The target is the bacterial molybdopterin synthase sulfur carrier subunit.

Target sequence: MKIKVKYFLNFKKISGHSKEELFFKNEEVNVQDVFKVLNNKYQIEYKKVVSTGIVMVNNRSINQLKKENTILKDGDELIILPMISGG

Starting nanobody, numbered sequentially along the chain: QVQLVESGGGLAKPGGSLRLSCVATGTISSDTLMGWYRQAPGKDRELVAEILSSGETDYADSVKGRFTISRDDAKNAVYLQMSDLKSEDTAVYYCNILVFHRSGGDLTMDEYWGQGTRVTVSS

Predicted starting complex, target first:
């Protein structure tokens, strides 16, 4: 299973990438599984990211999905942003 | 549908200046992250500068102090003022706009790219 990760703003500096591809052997991968890899590689912790920023799967925030338990499909994009000013 | 139209690229000498413009057609919300990326031959596309709707900016280290990003929400436009141009700035420059939509508790995003405008810096 291939998952794409896109980094914006400060997360680009932390990871050293604007995007990368992660490969998983498991049949079922969730957002928490992806963040275990990101934490191991870059010390990007799920709880810190969601407290100060936004995590999206494709074009939707995980807050309206199942948060860290959101199931990913092959070729899905996980997008990490700092907090966007809004209304 | 939103389309991004870039302009302002061209040929410059080292130490020169150019101003890139990107105008979005159609109606977009002000809840956006606007940016400029560039791609030199044989290299990956890289961030040059980004600007949030709040006005907060971020720049690649290679362009800090030389390039300035700005936006005009009334015109749905983002600009890149490039000064003290160097040969390593030669690339195709792409406008990027992320548009965020909030409805109730839902947050969604659309991503738009321009066609690119060429900047060549040579003596």
């Amino acid at each position: 299973m291939k998952i794409k990760v896109k980094y914006f703003l400060n997360f680009k500096k932390i990871s050293g990438h604007s995007k990368e591809e992660l490969f998983f052997k498991n049949e079922e991968v969730n957002v928490q599984d992806v963040f275990k890899v990101l934490n191991n590689k870059y010390q990007i912790e799920y709880k810190k990211v969601v407290s100060t920023g936004i995590v999206m799967v494709n074009n939707r925030s995980i807050n309206q999905l199942k948060k860290e338990n959101t199931i990913l499909k092959d070729g899905d994009e996980l997008i990490i942003l700092p907090m966007i000013s809004g209304g | 549908q939103v389309q991004l139209v870039e302009s302002g690229g061209g040929l410059a000498k080292p130490g020169g200046s150019l101003r890139l413009s990107c105008v979005a057609t159609g109606t977009i919300s002000s809840d956006t992250l606007m940016g400029w990326y560039r791609q030199a031959p044989g290299k990956d596309r890289e961030l040059v500068a980004e600007i949030l709707s709040s006005g907060e900016t971020d720049y690649a280290d290679s362009v800090k102090g030389r390039f300035t990003i700005s936006r005009d929400d009334a015109k749905n436009a983002v600009y890149l003022q490039m000064s003290d141009l160097k040969s390593e700035d030669t690339a195709v420059y792409y406008c990027n706009i992320l548009v965020f939509h909030r409805s109730g508790g839902d947050l969604t995003m659309d991503e738009y790219w321009g066609q690119g405008t060429r900047v060549t810096v040579s003596s």

All structures and outcomes described here were computed, and none was tested in the lab.

The first candidate, L33Y+M109V, had far lower predicted affinity than the starting nanobody, which remained the baseline. L33 in CDR1 had rested against target F8. M109 in CDR3 had lain against target M56 and I79, with a backbone hydrogen bond to target N59. The candidate could not be placed on the target with confidence. Tyrosine may have been too bulky or valine too short, but their effects could not be separated.

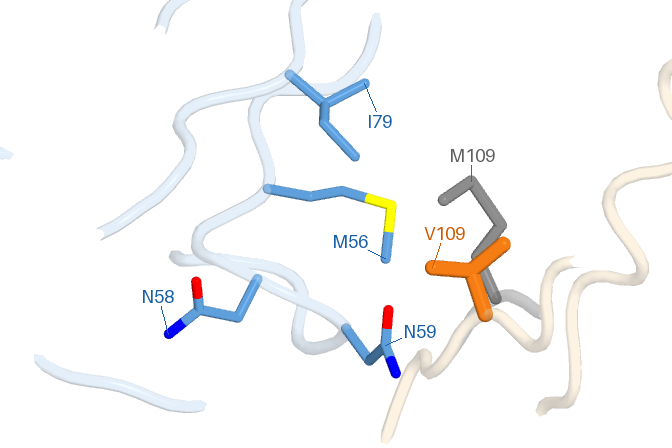
M109V near target M56, N58, N59 and I79, with the old side chain in gray, the new one in orange and target residues in blue. Throughout, dashed lines are the polar contacts of just the one model drawn; the discussion ignores those that don't recur across predictions.

L33M+F100P came out far behind in the prediction and was discarded. Again no reliable binding pose emerged. Besides altering the leucine next to target F8, the pair removed the CDR3 phenyl ring that had touched target L81 and I84. Proline offers much less hydrophobic surface and restricts the backbone, although the methionine may also have contributed.

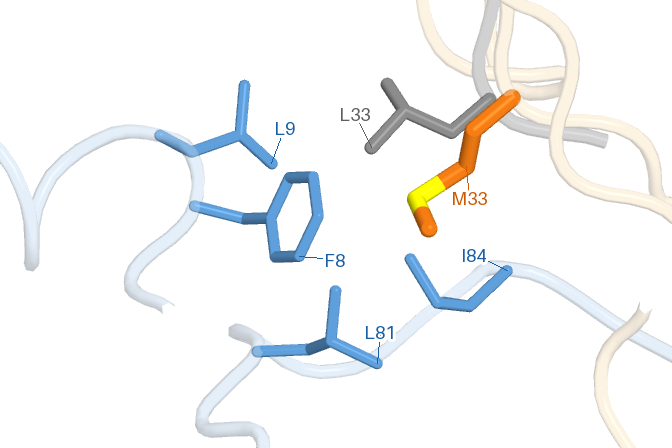
L33M laid onto the earlier design's pose, with target F8, L9, L81 and I84.

With D31L+S54N, predicted affinity was essentially unchanged, and the baseline stayed. In CDR1, D31 had only grazed target I84 and S85, whereas leucine settled against I84. In CDR2, S54 had brushed target S85, and asparagine made no consistent contact. The added hydrophobic contact brought no net benefit in this pairing.

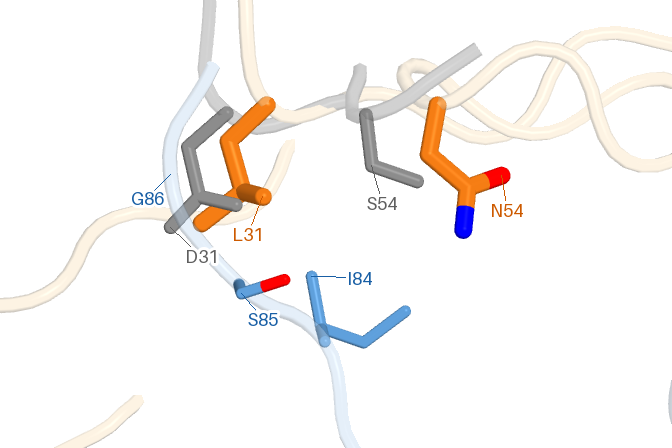
D31L+S54N beside target I84, S85 and G86.

D106E made no appreciable difference to predicted affinity and was not kept. Both aspartate and glutamate at this CDR3 position leaned against target Q64. The mutation preserved the charge and the contact, so the extra methylene apparently had little to add.

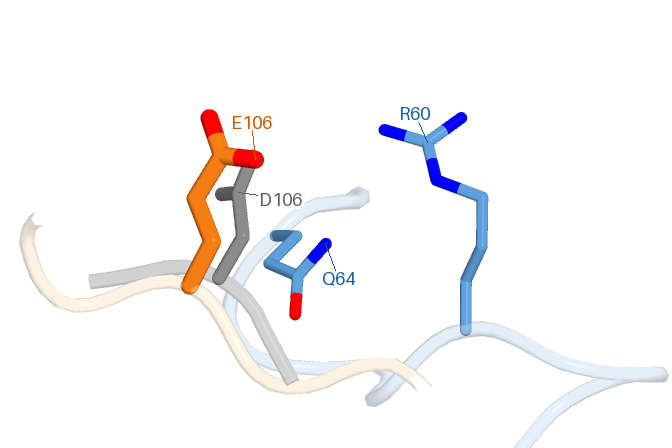
D106E with target R60 and Q64.

Y59H came out level with the baseline in the prediction and was set aside. Neither ring at this CDR2 position engaged the target consistently, which probably explains why the swap mattered so little.

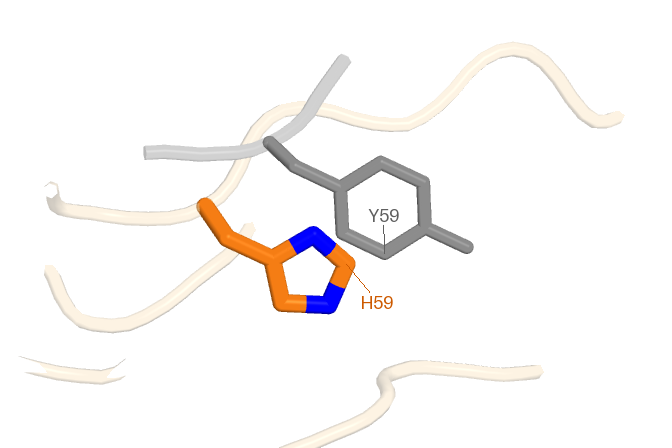
Y59H, with no target residue close enough to be drawn.

Predicted affinity held steady with D31S+L52I, which was not carried forward. Serine at 31 skimmed target I84 and G86, much as aspartate had skimmed I84 and S85. In CDR2, isoleucine kept the contacts that L52 had made with target L9 and I84. An aliphatic side chain of the same size seemed able to do the same job.

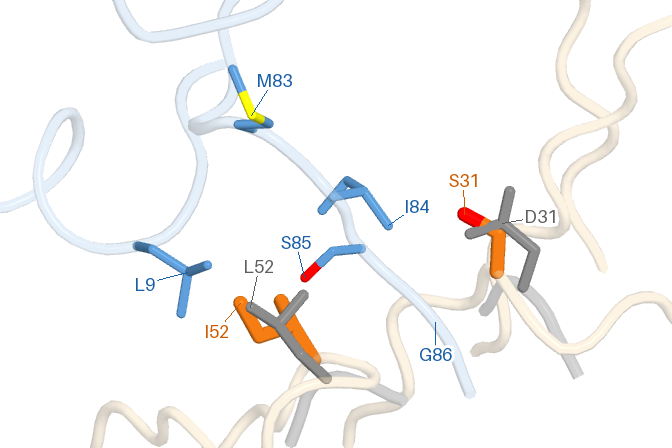
D31S+L52I with target L9 and M83 to G86.

E50D+Y59L left predicted affinity about where it was, so the starting nanobody remained the baseline. E50 in CDR2 had touched target L9, hydrogen bonded to its backbone and formed a salt bridge with target K12. The shorter aspartate kept only the side contact with L9, while leucine at 59 stayed clear of the target. Losing those polar bonds at no evident cost suggested that they were not essential.

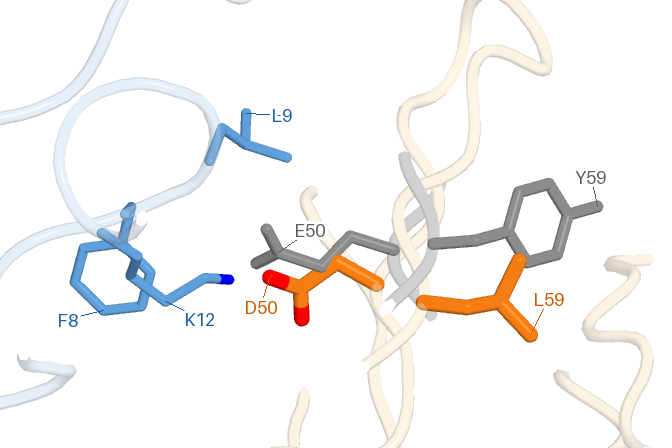
E50D+Y59L with target F8, L9 and K12.

M34K+S54T was expected to enhance affinity and became the new baseline. Position 34 in CDR1 had no lasting contact with the target as either methionine or lysine. Threonine at 54 lightly touched target M83 and I84, where serine had brushed S85. Elsewhere, binder D58 came to rest against target K13, binder F100 reached target M56, and binder K64 no longer sat near the like charge of target K13. The gain may have come from a small adjustment across the interface, and it could not be assigned to either mutation alone.

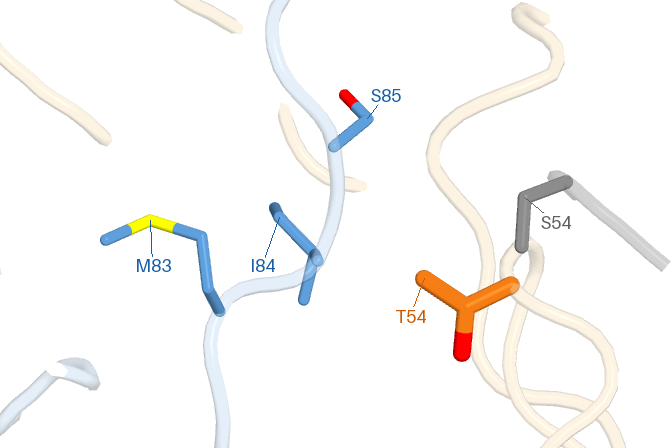
S54T beside target M83, I84 and S85.

Predicted affinity decreased with E56Y, and the mutation was rejected. Tyrosine at this CDR2 position lay against target L9, as glutamate had. However, the contacts of binder D58 with target K13 and of binder F100 with target M56 disappeared, and binder K64 again approached target K13. The rigid ring may have nudged the nanobody out of its improved fit.

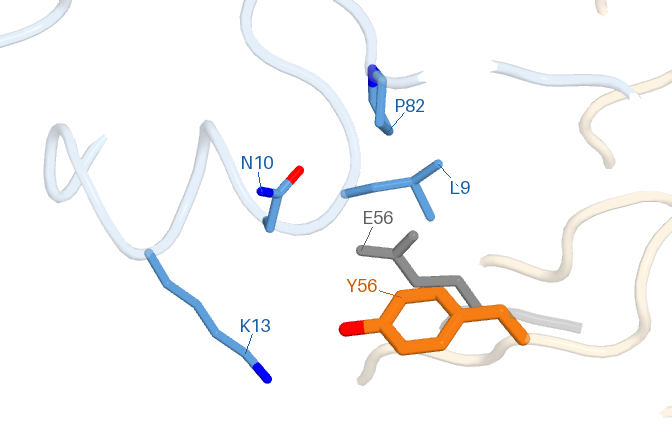
E56Y with target L9, N10, K13 and P82.

Predicted affinity increased with E56M, which joined M34K+S54T in the baseline. Methionine kept the contact with target L9 and also reached target P82. A flexible, nonpolar chain plausibly suited these hydrophobic neighbors better than a carboxylate did. Given the tyrosine result, shape seemed to matter here as well as the removal of charge.

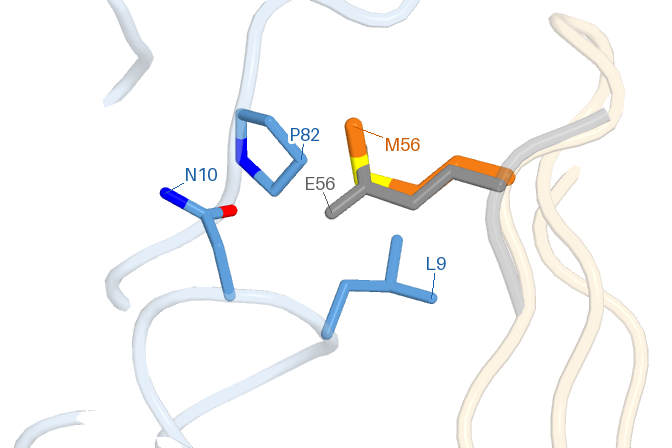
E56M with target L9, N10 and P82.

E50P+L52A was expected to reduce affinity sharply and was dropped. The nanobody adopted a different pose, in which proline touched target F8, L9 and L81 but lacked the hydrogen bond that E50 had made to the L9 backbone. Alanine lost the hold that L52 had on target L9 and I84. Because the hydrogen bond had been dispensable with aspartate, likelier causes were the missing leucine bulk, backbone strain from proline, or both.

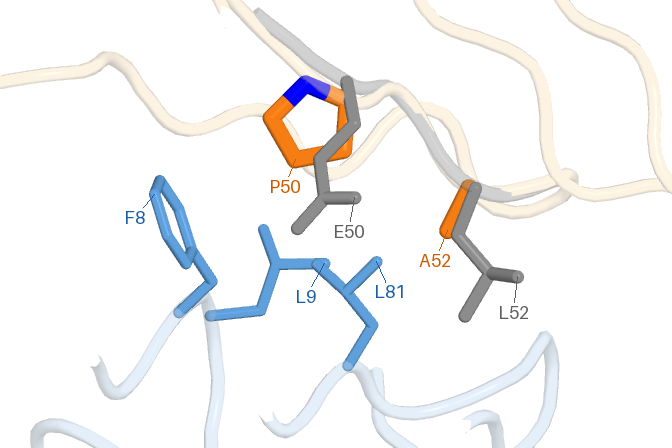
E50P+L52A with target F8, L9 and L81, the old binder laid onto the new pose.

F100L had much lower predicted affinity, and the baseline was retained. Phenylalanine had spanned target M56, L81 and I84, but leucine reached only I84. Binder D58 also lost its contact with target K13. Salt bridges appeared from binder E50 to target K12 and from binder E111 to target K6, as did a hydrogen bond from the binder L107 backbone to target Q64, yet these did not compensate. This single mutation suggested that the patch needed the broad ring, consistent with the earlier candidate carrying F100P.

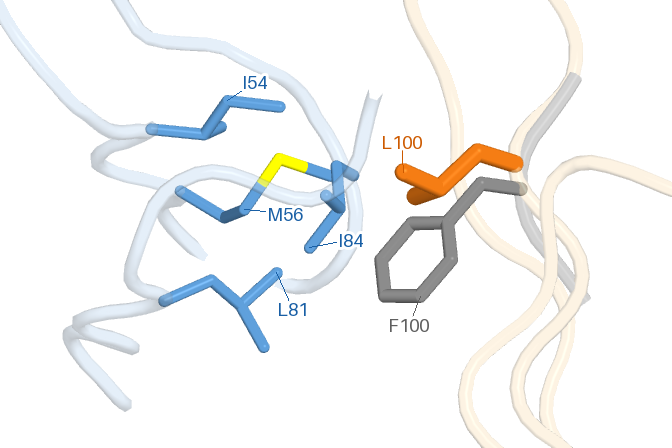
F100L with target I54, M56, L81 and I84.

T57I had no clear effect on predicted affinity and was not adopted. Threonine and isoleucine at this CDR2 position both made only glancing contact with target L9 and K13, although the neighboring binder M56 now touched target N10. Position 57 was probably too peripheral for added hydrophobicity to pay off.

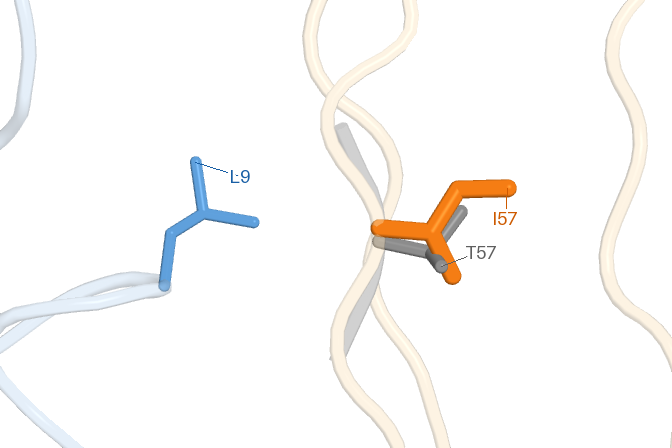
T57I near target L9.

For L33Q, predicted affinity fell steeply, leaving the baseline as it was. With a polar amide replacing the leucine against target F8, no dependable pose was found. This mutation showed that a change at 33 was enough by itself to upset the modelled complex. Candidates carrying tyrosine or methionine there had fared similarly, albeit with second mutations, so the site may need both the nonpolar character and the compact branched shape of leucine.

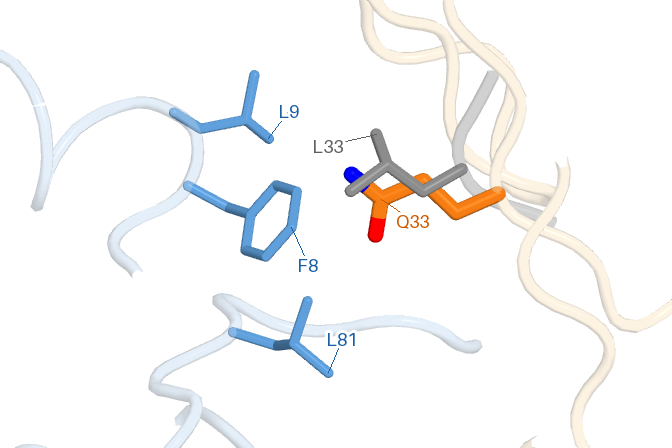
L33Q with target F8, L9 and L81.

R102K finished even with the baseline in the prediction and was left out. Arginine in CDR3 had made only faint contact with target I84 and S85. Lysine did likewise and also brushed G86, while the binder L107 backbone gained a hydrogen bond to target Q64. Either long, basic side chain seemed acceptable beside the target's C-terminal tail.

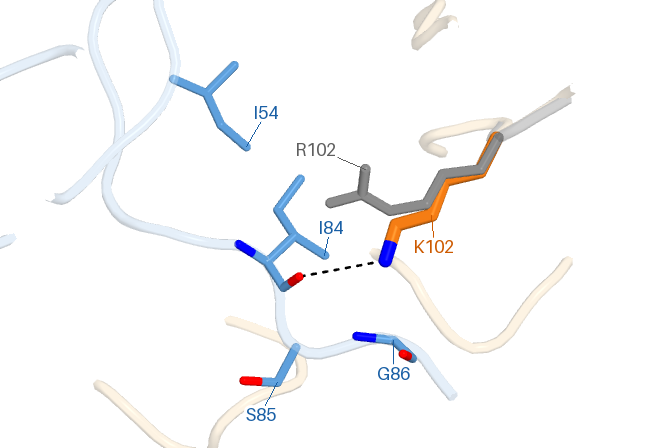
R102K with target I54, I84, S85 and G86.

L98Y was expected neither to enhance nor to reduce affinity, and the baseline stood. Tyrosine preserved the contact of this CDR3 position with target F8 and added a hydrogen bond to target K6. Binder L52 also gained contact with target P82, and binder M109 with target N59. There was evidently room for a ring here, but the contacts did not explain why the additions brought no gain.

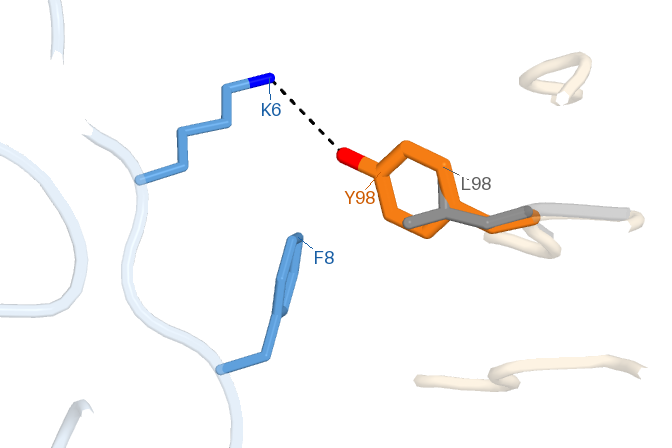
L98Y with target K6 and F8.

D31T+L52F fell far behind in the prediction and was not kept. D31 sat against target I84 in this baseline, and threonine only grazed it. Phenylalanine still touched target L9 and I84, but binder M56 lost target P82. Binder D58 shifted from target K13 to K12, and binder E50 formed a salt bridge with K12. Since candidates with leucine or serine at 31 had been neutral, crowding by the larger ring at 52 was the likelier cause, though it was not tested alone.

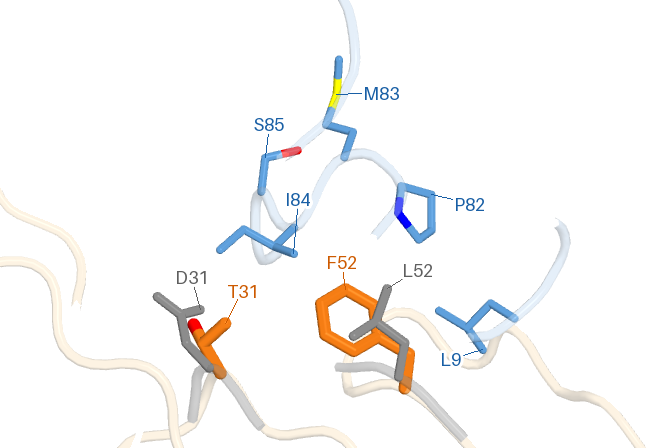
D31T+L52F with target L9 and P82 to S85.

The best design overall carried M34K+S54T+E56M. Its predicted affinity was far higher than that of the starting nanobody, and its modelled interface was moderately confident.

Final sequence: QVQLVESGGGLAKPGGSLRLSCVATGTISSDTLKGWYRQAPGKDRELVAEILSTGMTDYADSVKGRFTISRDDAKNAVYLQMSDLKSEDTAVYYCNILVFHRSGGDLTMDEYWGQGTRVTVSS

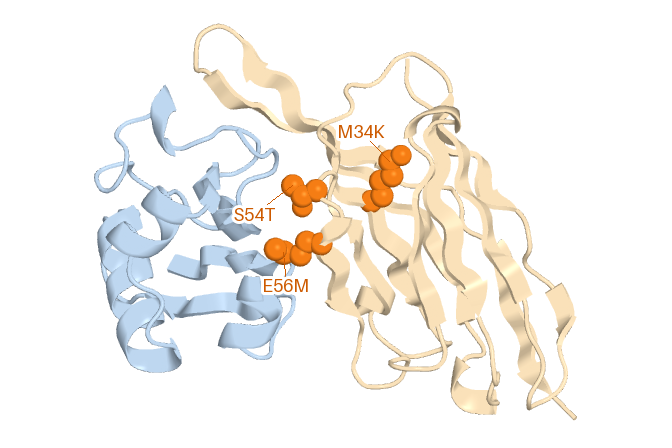
The final complex, with the target in pale blue, the binder in pale orange and the side chains that differ from the start as orange spheres.

The predictions favored a binder that covered the target's hydrophobic surface with closely fitting nonpolar side chains. The clearest preferences were for leucine at binder 33 against target F8, and phenylalanine at binder 100 across target M56, L81 and I84. Binder 52 appeared to need a medium aliphatic residue, leucine or isoleucine, between target L9 and I84. Flexible methionine was favored at binder 56 against target L9 and P82, and binder 98 accepted leucine or tyrosine beside target F8. K34 and T54 were favored as a pair.

In the final model, binder L107 lay against target I54 and S61 and binder M109 against target M56 and I79, with backbone hydrogen bonds to target S61 and N59, respectively. Neither was varied alone, so their side-chain needs remained uncertain. Acidic binder D58 faced target K12 and K13, but extra salt bridges and hydrogen bonds did not reliably raise predicted affinity, and the substitutions tried at binder 57, 59, 102 and 106 changed little.

The predictions argued against replacing binder L33, shrinking F100 or placing tyrosine at 56. On the weaker evidence of paired mutations, they also disfavored alanine or phenylalanine at 52, proline at 50 and valine at 109.